The target was a DUF4369 domain-containing protein from Bacteroidota.

Target sequence: MYKKIMIIAGILTFMFNGNVFGQEIKFSDLASSSRGEFTSYISKDGSIYKIGDRIKIGVPSSNKTFAFITEGDGFLLPITPLLVQASGQESEIKRIFVTGNKRAGYSVAFRTKGITGLSNYSIMVENAIETGEIKSFGMTSSEALVALKEAKDKLDLGLKTQEEYNVIKAELVKYIK

Starting minibinder sequence: SDEVEALLEEALERFEEKMAALFARADAVIAEARATGSEGSEDTIDALDNVSMDMLMAKGEYDDDVDDILN

All structures and binding outcomes below came from prediction, and none was measured.

## Mutant 1: R34D

The starting design served as the first parent. Its R34, in helix 1, only grazed target L76. With R34D made, the binder was predicted to bind about equally well, and the parent was kept. D34 had no steady partner. Elsewhere, binder D43 paired with target K3, binder M57 met target N19, and binder D67 left target R103. Position 34 probably lay too far out for a charge reversal to matter.

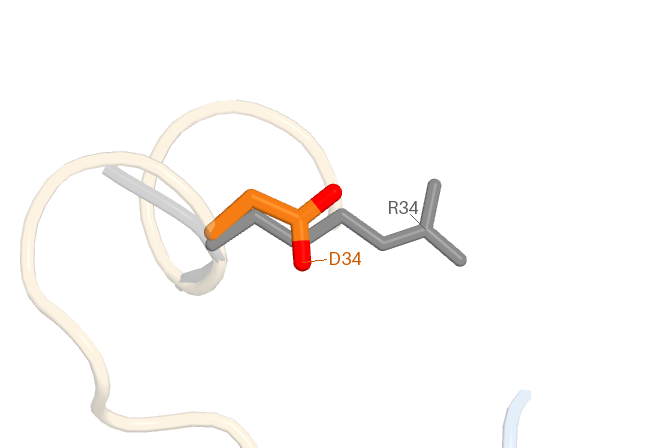
R34D with the parent laid onto the new pose, old side chain gray and new one orange; target residues, blue in these close-ups, were too distant to draw. Each close-up shows one of several predicted models, with close polar atoms joined by dashes; a bond that most other predictions lack is treated as absent in the text.

## Mutant 2: E61F

Binder E61, in helix 2, lightly brushed target R35. Compared with the parent, E61F produced looser predicted binding and was dropped. The new ring packed on target R35, but binder G60 lost its backbone hydrogen bond to that arginine, and binder D46 lost its salt bridge to target K94. A new hydrogen bond from binder D64 to target Y106 apparently did not compensate. The bulky ring may have shifted the helix.

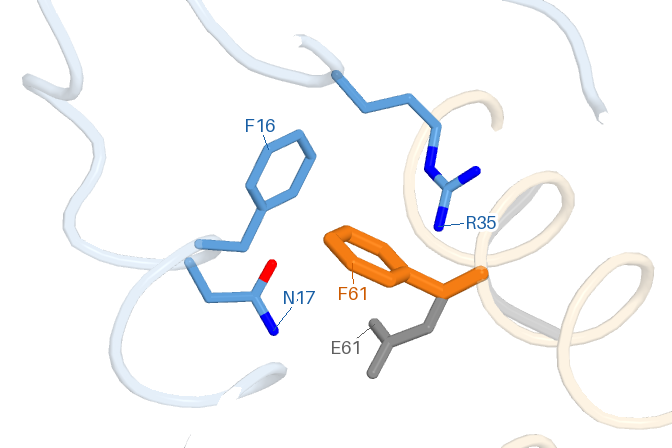
E61F with target F16, N17 and R35, the parent laid onto the new pose.

## Mutant 3: D46P+L56I+E61M

In helix 2, D46 formed a salt bridge with target K94 and a hydrogen bond with target N120, while L56 and E61 skimmed target F97 and R35, respectively. Modelled in complex with the target, D46P+L56I+E61M was seemingly a weaker binder and was set aside. I56 packed on target T99 and M61 stayed marginal. P46 held no steady contact, and binder E42 also let go of target K94. Proline removes the charge and lacks the backbone NH that a helix uses, making it a plausible cause, though it was not tested alone.

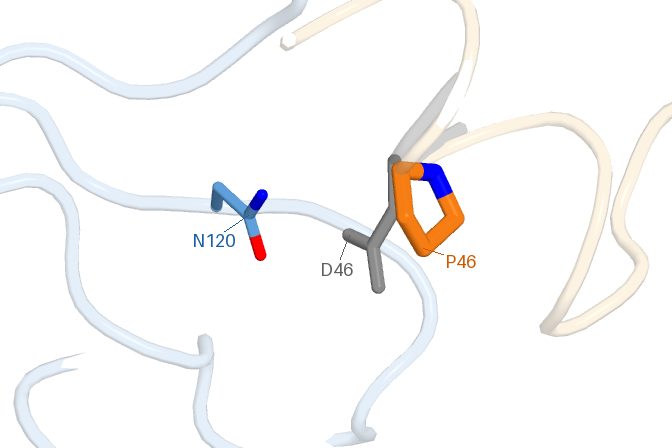
D46P with target N120, the parent laid onto the new pose.

## Mutant 4: N50F

N50, in binder helix 2, was hydrogen-bonded to target R95. Per the model, N50F probably left recognition of the target intact, and the parent stayed. F50 packed on the same arginine. An aromatic ring can lie against an arginine side chain, so this packing may have roughly repaid the lost hydrogen bond.

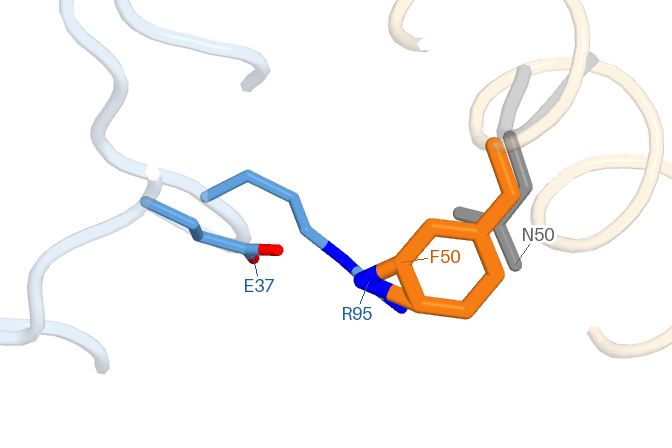
N50F with target E37 and R95.

## Mutant 5: A26T+E42N+D49S

Binder A26, in helix 1, packed on target F75. In helix 2, E42 paired with target K94, and D49 lay against target R111 and N120, making a salt bridge and a hydrogen bond, respectively. Following A26T+E42N+D49S, the modelled complex was less stable, and the mutant was discarded.

T26 still met target F75, N42 moved to target K113 and G117, and S49 kept only packing on target R111. Binder D54 gained a salt bridge to target R95, but binder F23, E39 and D46 lost their contacts with target F75, L76 and K94, respectively. Removing acids from a basic surface probably hurt, although the mutations could not be judged separately.

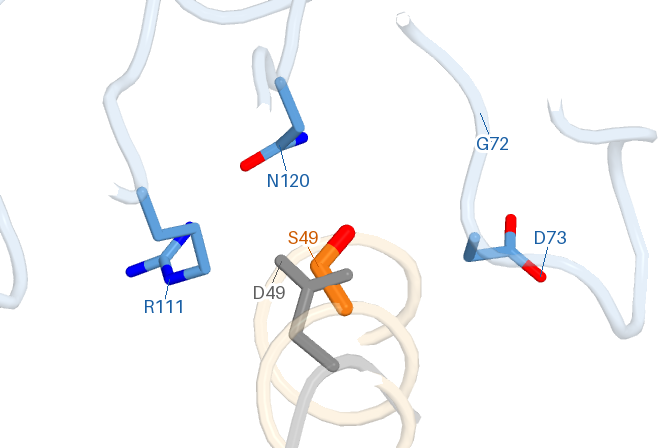
D49S with target G72, D73, R111 and N120.

## Mutant 6: D63E

Binder D63, late in helix 2, packed on target N101 and hydrogen-bonded to it. When D63E was made, the binder was expected to bind about as well as before, so the parent stood. E63 retained both interactions. This loop of the target apparently left enough room for an acid one methylene longer.

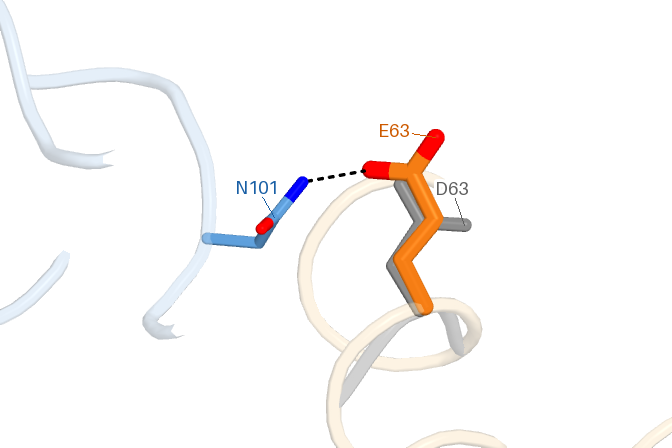
D63E with target N101, the parent laid onto the new pose.

## Mutant 7: A26S+E42L+M53F

Binder A26 rested on target F75, E42 paired with target K94, and M53, midway along helix 2, packed on target R95 and F97. Relative to the parent, A26S+E42L+M53F gave looser computed binding and was not kept. S26 had no steady contact, and L42 only brushed target G117 and L118. F53 added target R111 to its neighbours, yet binder E39, I45 and L48 slipped off target L76, S119 and D73, respectively. The large ring might have propped the helix away, or the other mutations might have loosened that end.

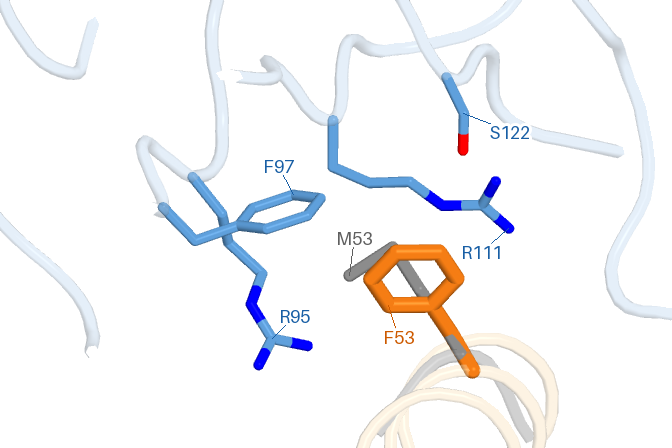
M53F with target R95, F97, R111 and S122, the parent laid onto the new pose.

## Mutant 8: V51L

V51, in binder helix 2, packed on target F75. In the modelled complex, the V51L mutant seemed little different as a binder, and the parent remained. L51 hardly reached target F75, and binder D67 left target R103. Other binder side chains also surrounded that phenylalanine, which may explain the tolerance.

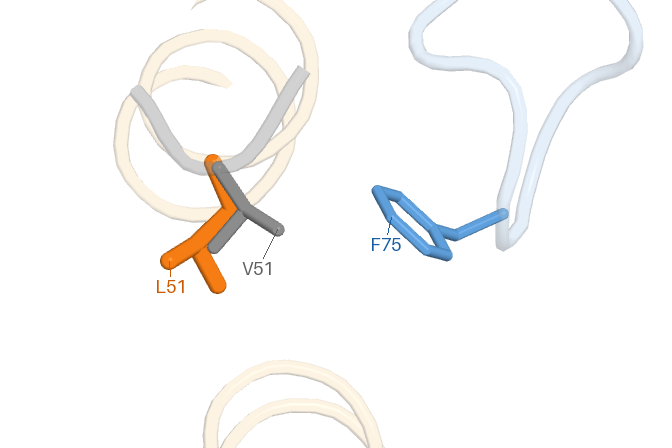
V51L with target F75.

## Mutant 9: I30Y

Binder I30, in helix 1, packed on target L76. According to the model, I30Y probably impaired recognition of the target, and it was rejected. Y30 still packed on that leucine, while binder D64 gained a hydrogen bond to target Y106 and binder D67 left target R103. These contacts did not explain the decline. A compact aliphatic side chain may simply have fitted better than a large ring with a polar tip.

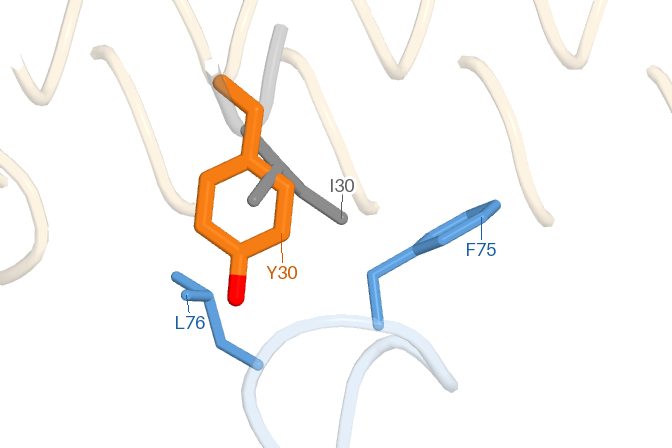
I30Y with target F75 and L76.

## Mutant 10: I30K+L48N+D67Q

Binder I30 touched target L76. In helix 2, L48 packed on target D73, F75 and L76, and D67 lay against target R103. After I30K+L48N+D67Q, the complex was predicted to be less stable, and the parent was retained. K30 and Q67 kept the old partners. N48 gained a hydrogen bond to target D73, but both it and binder E39 lost target L76. Polar groups probably covered the hydrophobic F75 and L76 of the target poorly, though no single mutation could be blamed.

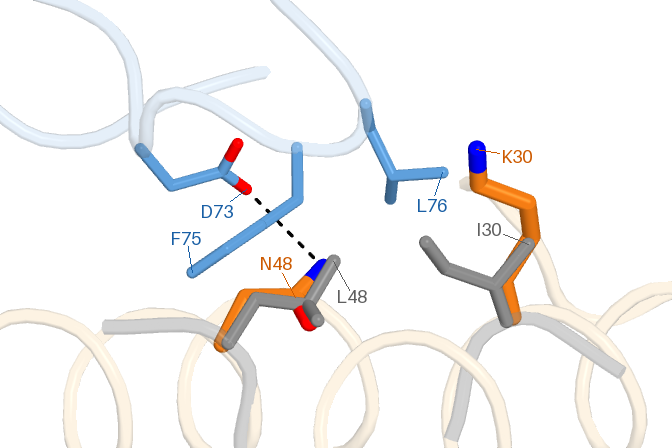
L48N and I30K with target D73, F75 and L76.

## Mutant 11: E42L+L48Q+D63Q

Binder E42 paired with target K94, L48 covered target D73, F75 and L76, and D63 hydrogen-bonded to target N101. With E42L+L48Q+D63Q in place, the binder was predicted to bind far worse, and the mutant was dropped.

Q48 and Q63 kept the old contacts, while L42 packed on target G117. Binder T44 replaced I30 and E39 against target L76, and binder D49 came close to the like-charged target D73. That repulsion and an amide on the hydrophobic patch could both have contributed. A side chain can keep its neighbours without suiting them chemically.

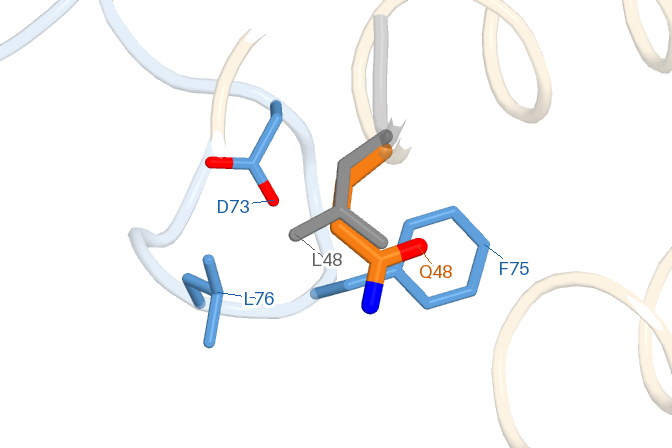
L48Q with target D73, F75 and L76.

## Mutant 12: V51I+G60P+E61N

In helix 2, V51 packed on target F75, the backbone of G60 hydrogen-bonded to target R35, and E61 grazed the same arginine. Against the parent, V51I+G60P+E61N produced much looser predicted binding and was discarded. I51 still met target F75 and N61 hydrogen-bonded to target R35, but P60 offered only packing in place of the backbone bond. Binder D46 and D63 lost their hydrogen bonds to target N120 and N101. A proline distorting the helix was a likely cause, though not an isolated one.

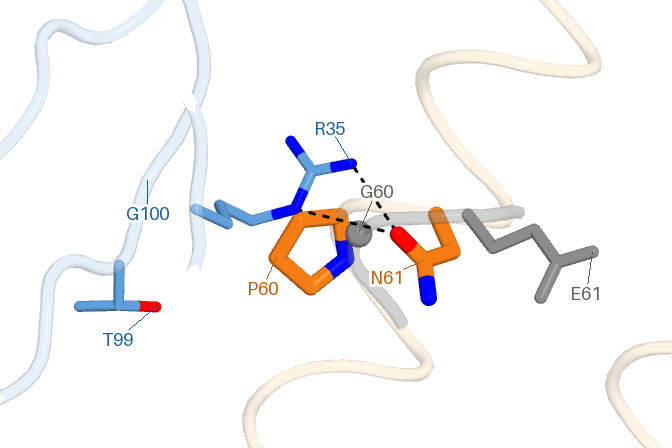
G60P and E61N with target R35, T99 and G100, the parent laid onto the new pose.

## Mutant 13: M57F

Binder M57, in helix 2, packed on target R35 and F97. Modelled with the target, the M57F mutant was seemingly a stronger binder, and it became the new parent. F57 kept both neighbours and also reached target G36, although binder D46 lost its hydrogen bond to target N120. A flat, rigid ring probably filled the space between the target's loop and its strand residue F97 better than flexible methionine. Here the predicted gain belonged to a single mutation.

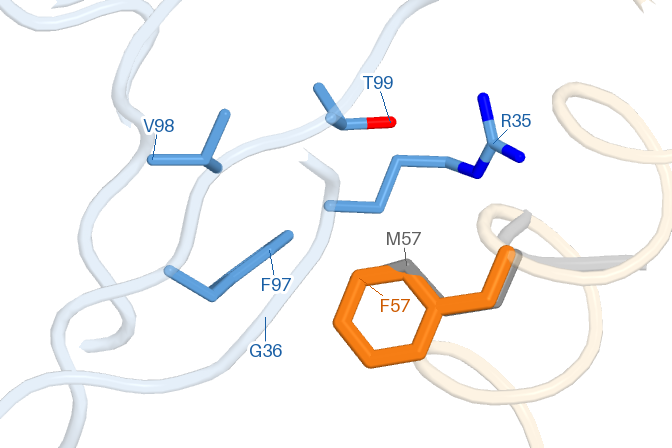
M57F with target R35, G36, F97, V98 and T99.

## Mutant 14: E39L+N50D+S52F

In the new parent, loop residue E39 packed on target L76, while N50 and S52 in helix 2 hydrogen-bonded to target R95 and R111, respectively. Per the model, E39L+N50D+S52F probably weakened recognition of the target, so it was not carried forward. L39 stayed on target L76, and D50 formed a salt bridge with target R95. F52 traded its hydrogen bond for packing on target I79 and R111, and binder I45 and D67 left target S119 and R103. Crowding at position 52 may have outweighed any benefit of the new ion pair.

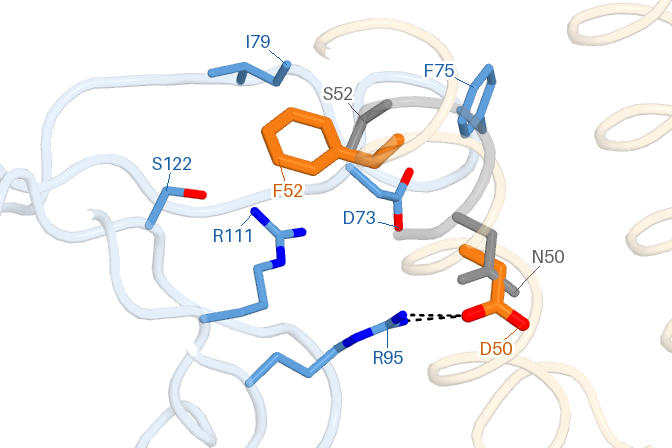
S52F and N50D with target D73, F75, I79, R95, R111 and S122.

## Mutant 15: E39T+F57L+D64E

Binder E39 touched target L76, and F57 covered target R35, G36 and F97. D64, late in helix 2, paired with target R35, packed on target N101 and K102, and hydrogen-bonded to the latter's backbone. Following E39T+F57L+D64E, the computed complex was far less stable, and the parent stayed.

T39 scarcely reached target L76, and L57 kept only target R35. E64 retained its contacts and added a hydrogen bond to target Y106, but neighbouring binder D63 came off target N101. Losing the ring at 57 probably contributed, given its earlier benefit, though the other mutations may have shared the cost.

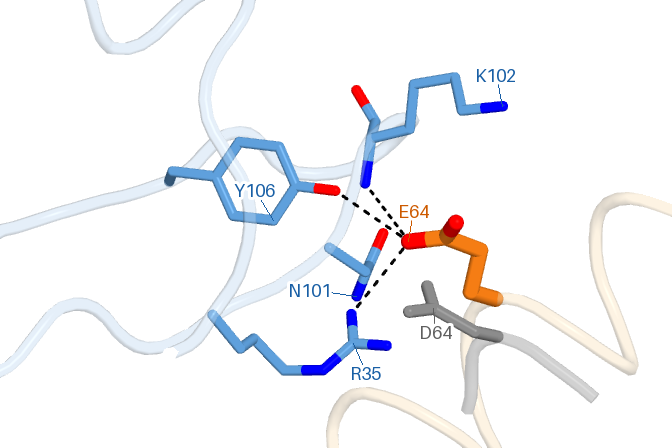
D64E with target R35, N101, K102 and Y106.

## Mutant 16: E42D

E42, early in binder helix 2, formed a salt bridge with target K94. Once E42D was made, the binder was expected to bind about equally well, and the parent was kept. The shorter D42 lost that bridge and only brushed target K113. The bridge thus seemed dispensable, perhaps because binder D46 still paired with target K94. Its loss alone was therefore a doubtful explanation for the earlier mutants carrying E42N or E42L.

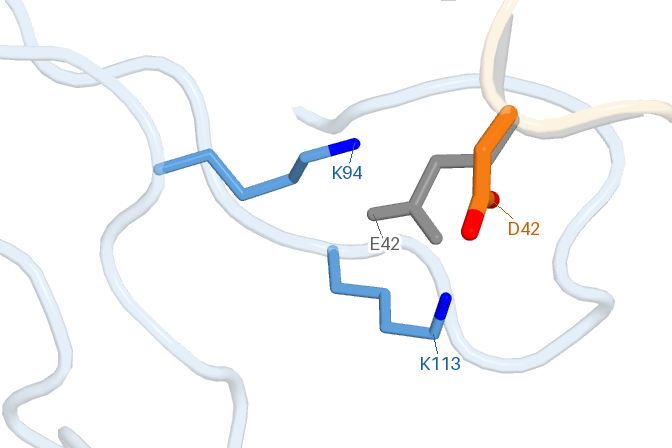
E42D with target K94 and K113.

## Mutant 17: F23M+L48N+M53A

Binder F23, in helix 1, packed on target F75. L48 covered target D73, F75 and L76, and M53 lay on target E37, R95 and F97. Compared with the parent, F23M+L48N+M53A gave far looser predicted binding and was rejected. The model could not place this mutant reliably, so no new contacts could be read. Thinning the hydrophobic cover of target F75 and F97 together may have left too little to fix the binder in place.

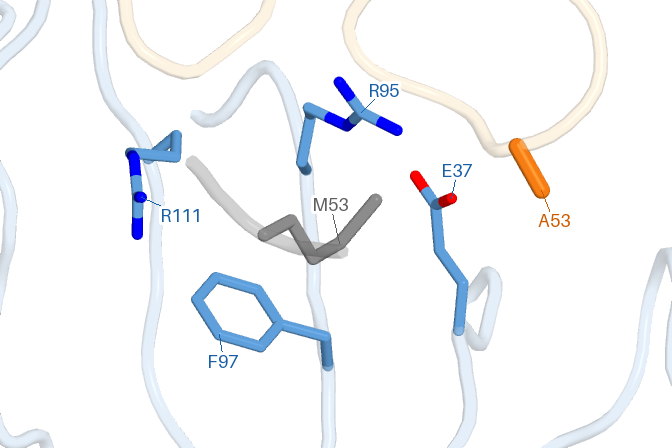
M53A with target E37, R95, F97 and R111, the mutant laid onto the parent's pose.

## Mutant 18: K18Q+N50D+M53I

Binder K18, in helix 1, had no steady target contact. N50 hydrogen-bonded to target R95, and M53 packed on target E37, R95 and F97. Modelled in the complex, K18Q+N50D+M53I was seemingly a stronger binder and replaced the parent.

Q18 remained without a partner, D50 formed a salt bridge with target R95, and I53 packed on target R95, F97 and R111. Binder F57 now also reached target E37. Charge pairing beside a compact, branched hydrophobe plausibly suited this surface. No mutation could take the credit alone, however, and N50D had also appeared in the unsuccessful mutant 14.

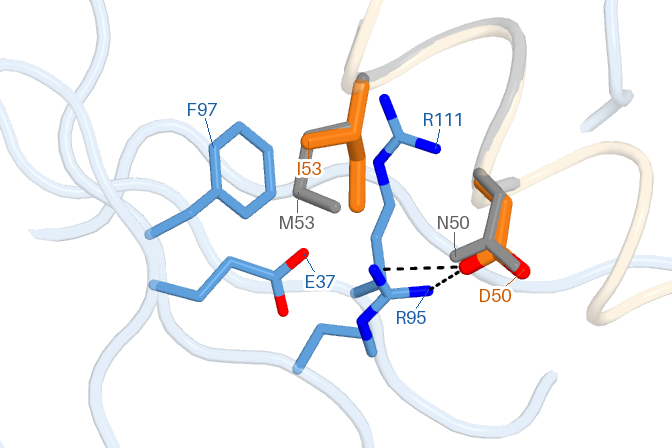
M53I and N50D with target E37, R95, F97 and R111.

## What the predictions favored

The best design was mutant 18, carrying K18Q+N50D+M53I+M57F. It had a confidently modelled interface and was predicted to bind far better than the starting design.

Final sequence: SDEVEALLEEALERFEEQMAALFARADAVIAEARATGSEGSEDTIDALDDVSIDMLFAKGEYDDDVDDILN

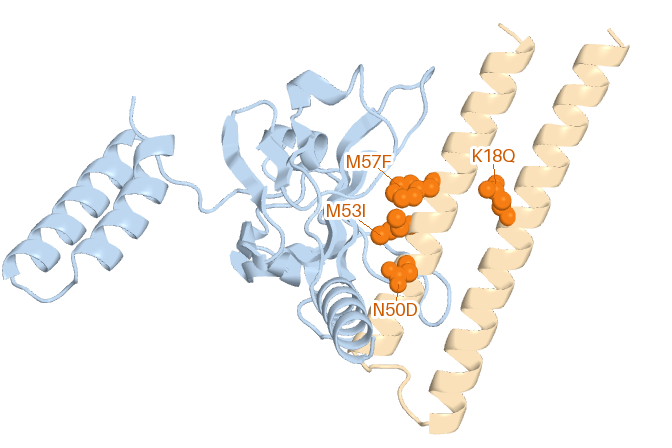
The whole final complex, with the target pale blue, the binder pale orange and the side chains that differed from the start as orange spheres.

The predictions favored hydrophobic cover in two places. Target F75 and L76 were met by binder F23, A26, I30, L48, V51 and M55, with aliphatic residues apparently preferred at 30 and 48. Around target F97, the best design used isoleucine at 53 and phenylalanine at 57, the latter being the only mutation to help on its own.

Along helix 2, the favored design set acids against the target's basic residues: binder D46 against K94, D49 against R111, D50 against R95, D64 against R35, D67 against R103 and D68 against K102. Binder S52 and the G60 backbone added hydrogen bonds to target R111 and R35. Binder positions 34, 42, 50, 51 and 63 tolerated the single substitutions tried.

The predictions argued against aromatic rings at binder positions 30 and 61. Less firmly, since these came only in combinations, they also disfavored prolines in helix 2, polar residues at 48, loss of the acid at 49, bulk at 52 and smaller side chains at 53 or 57.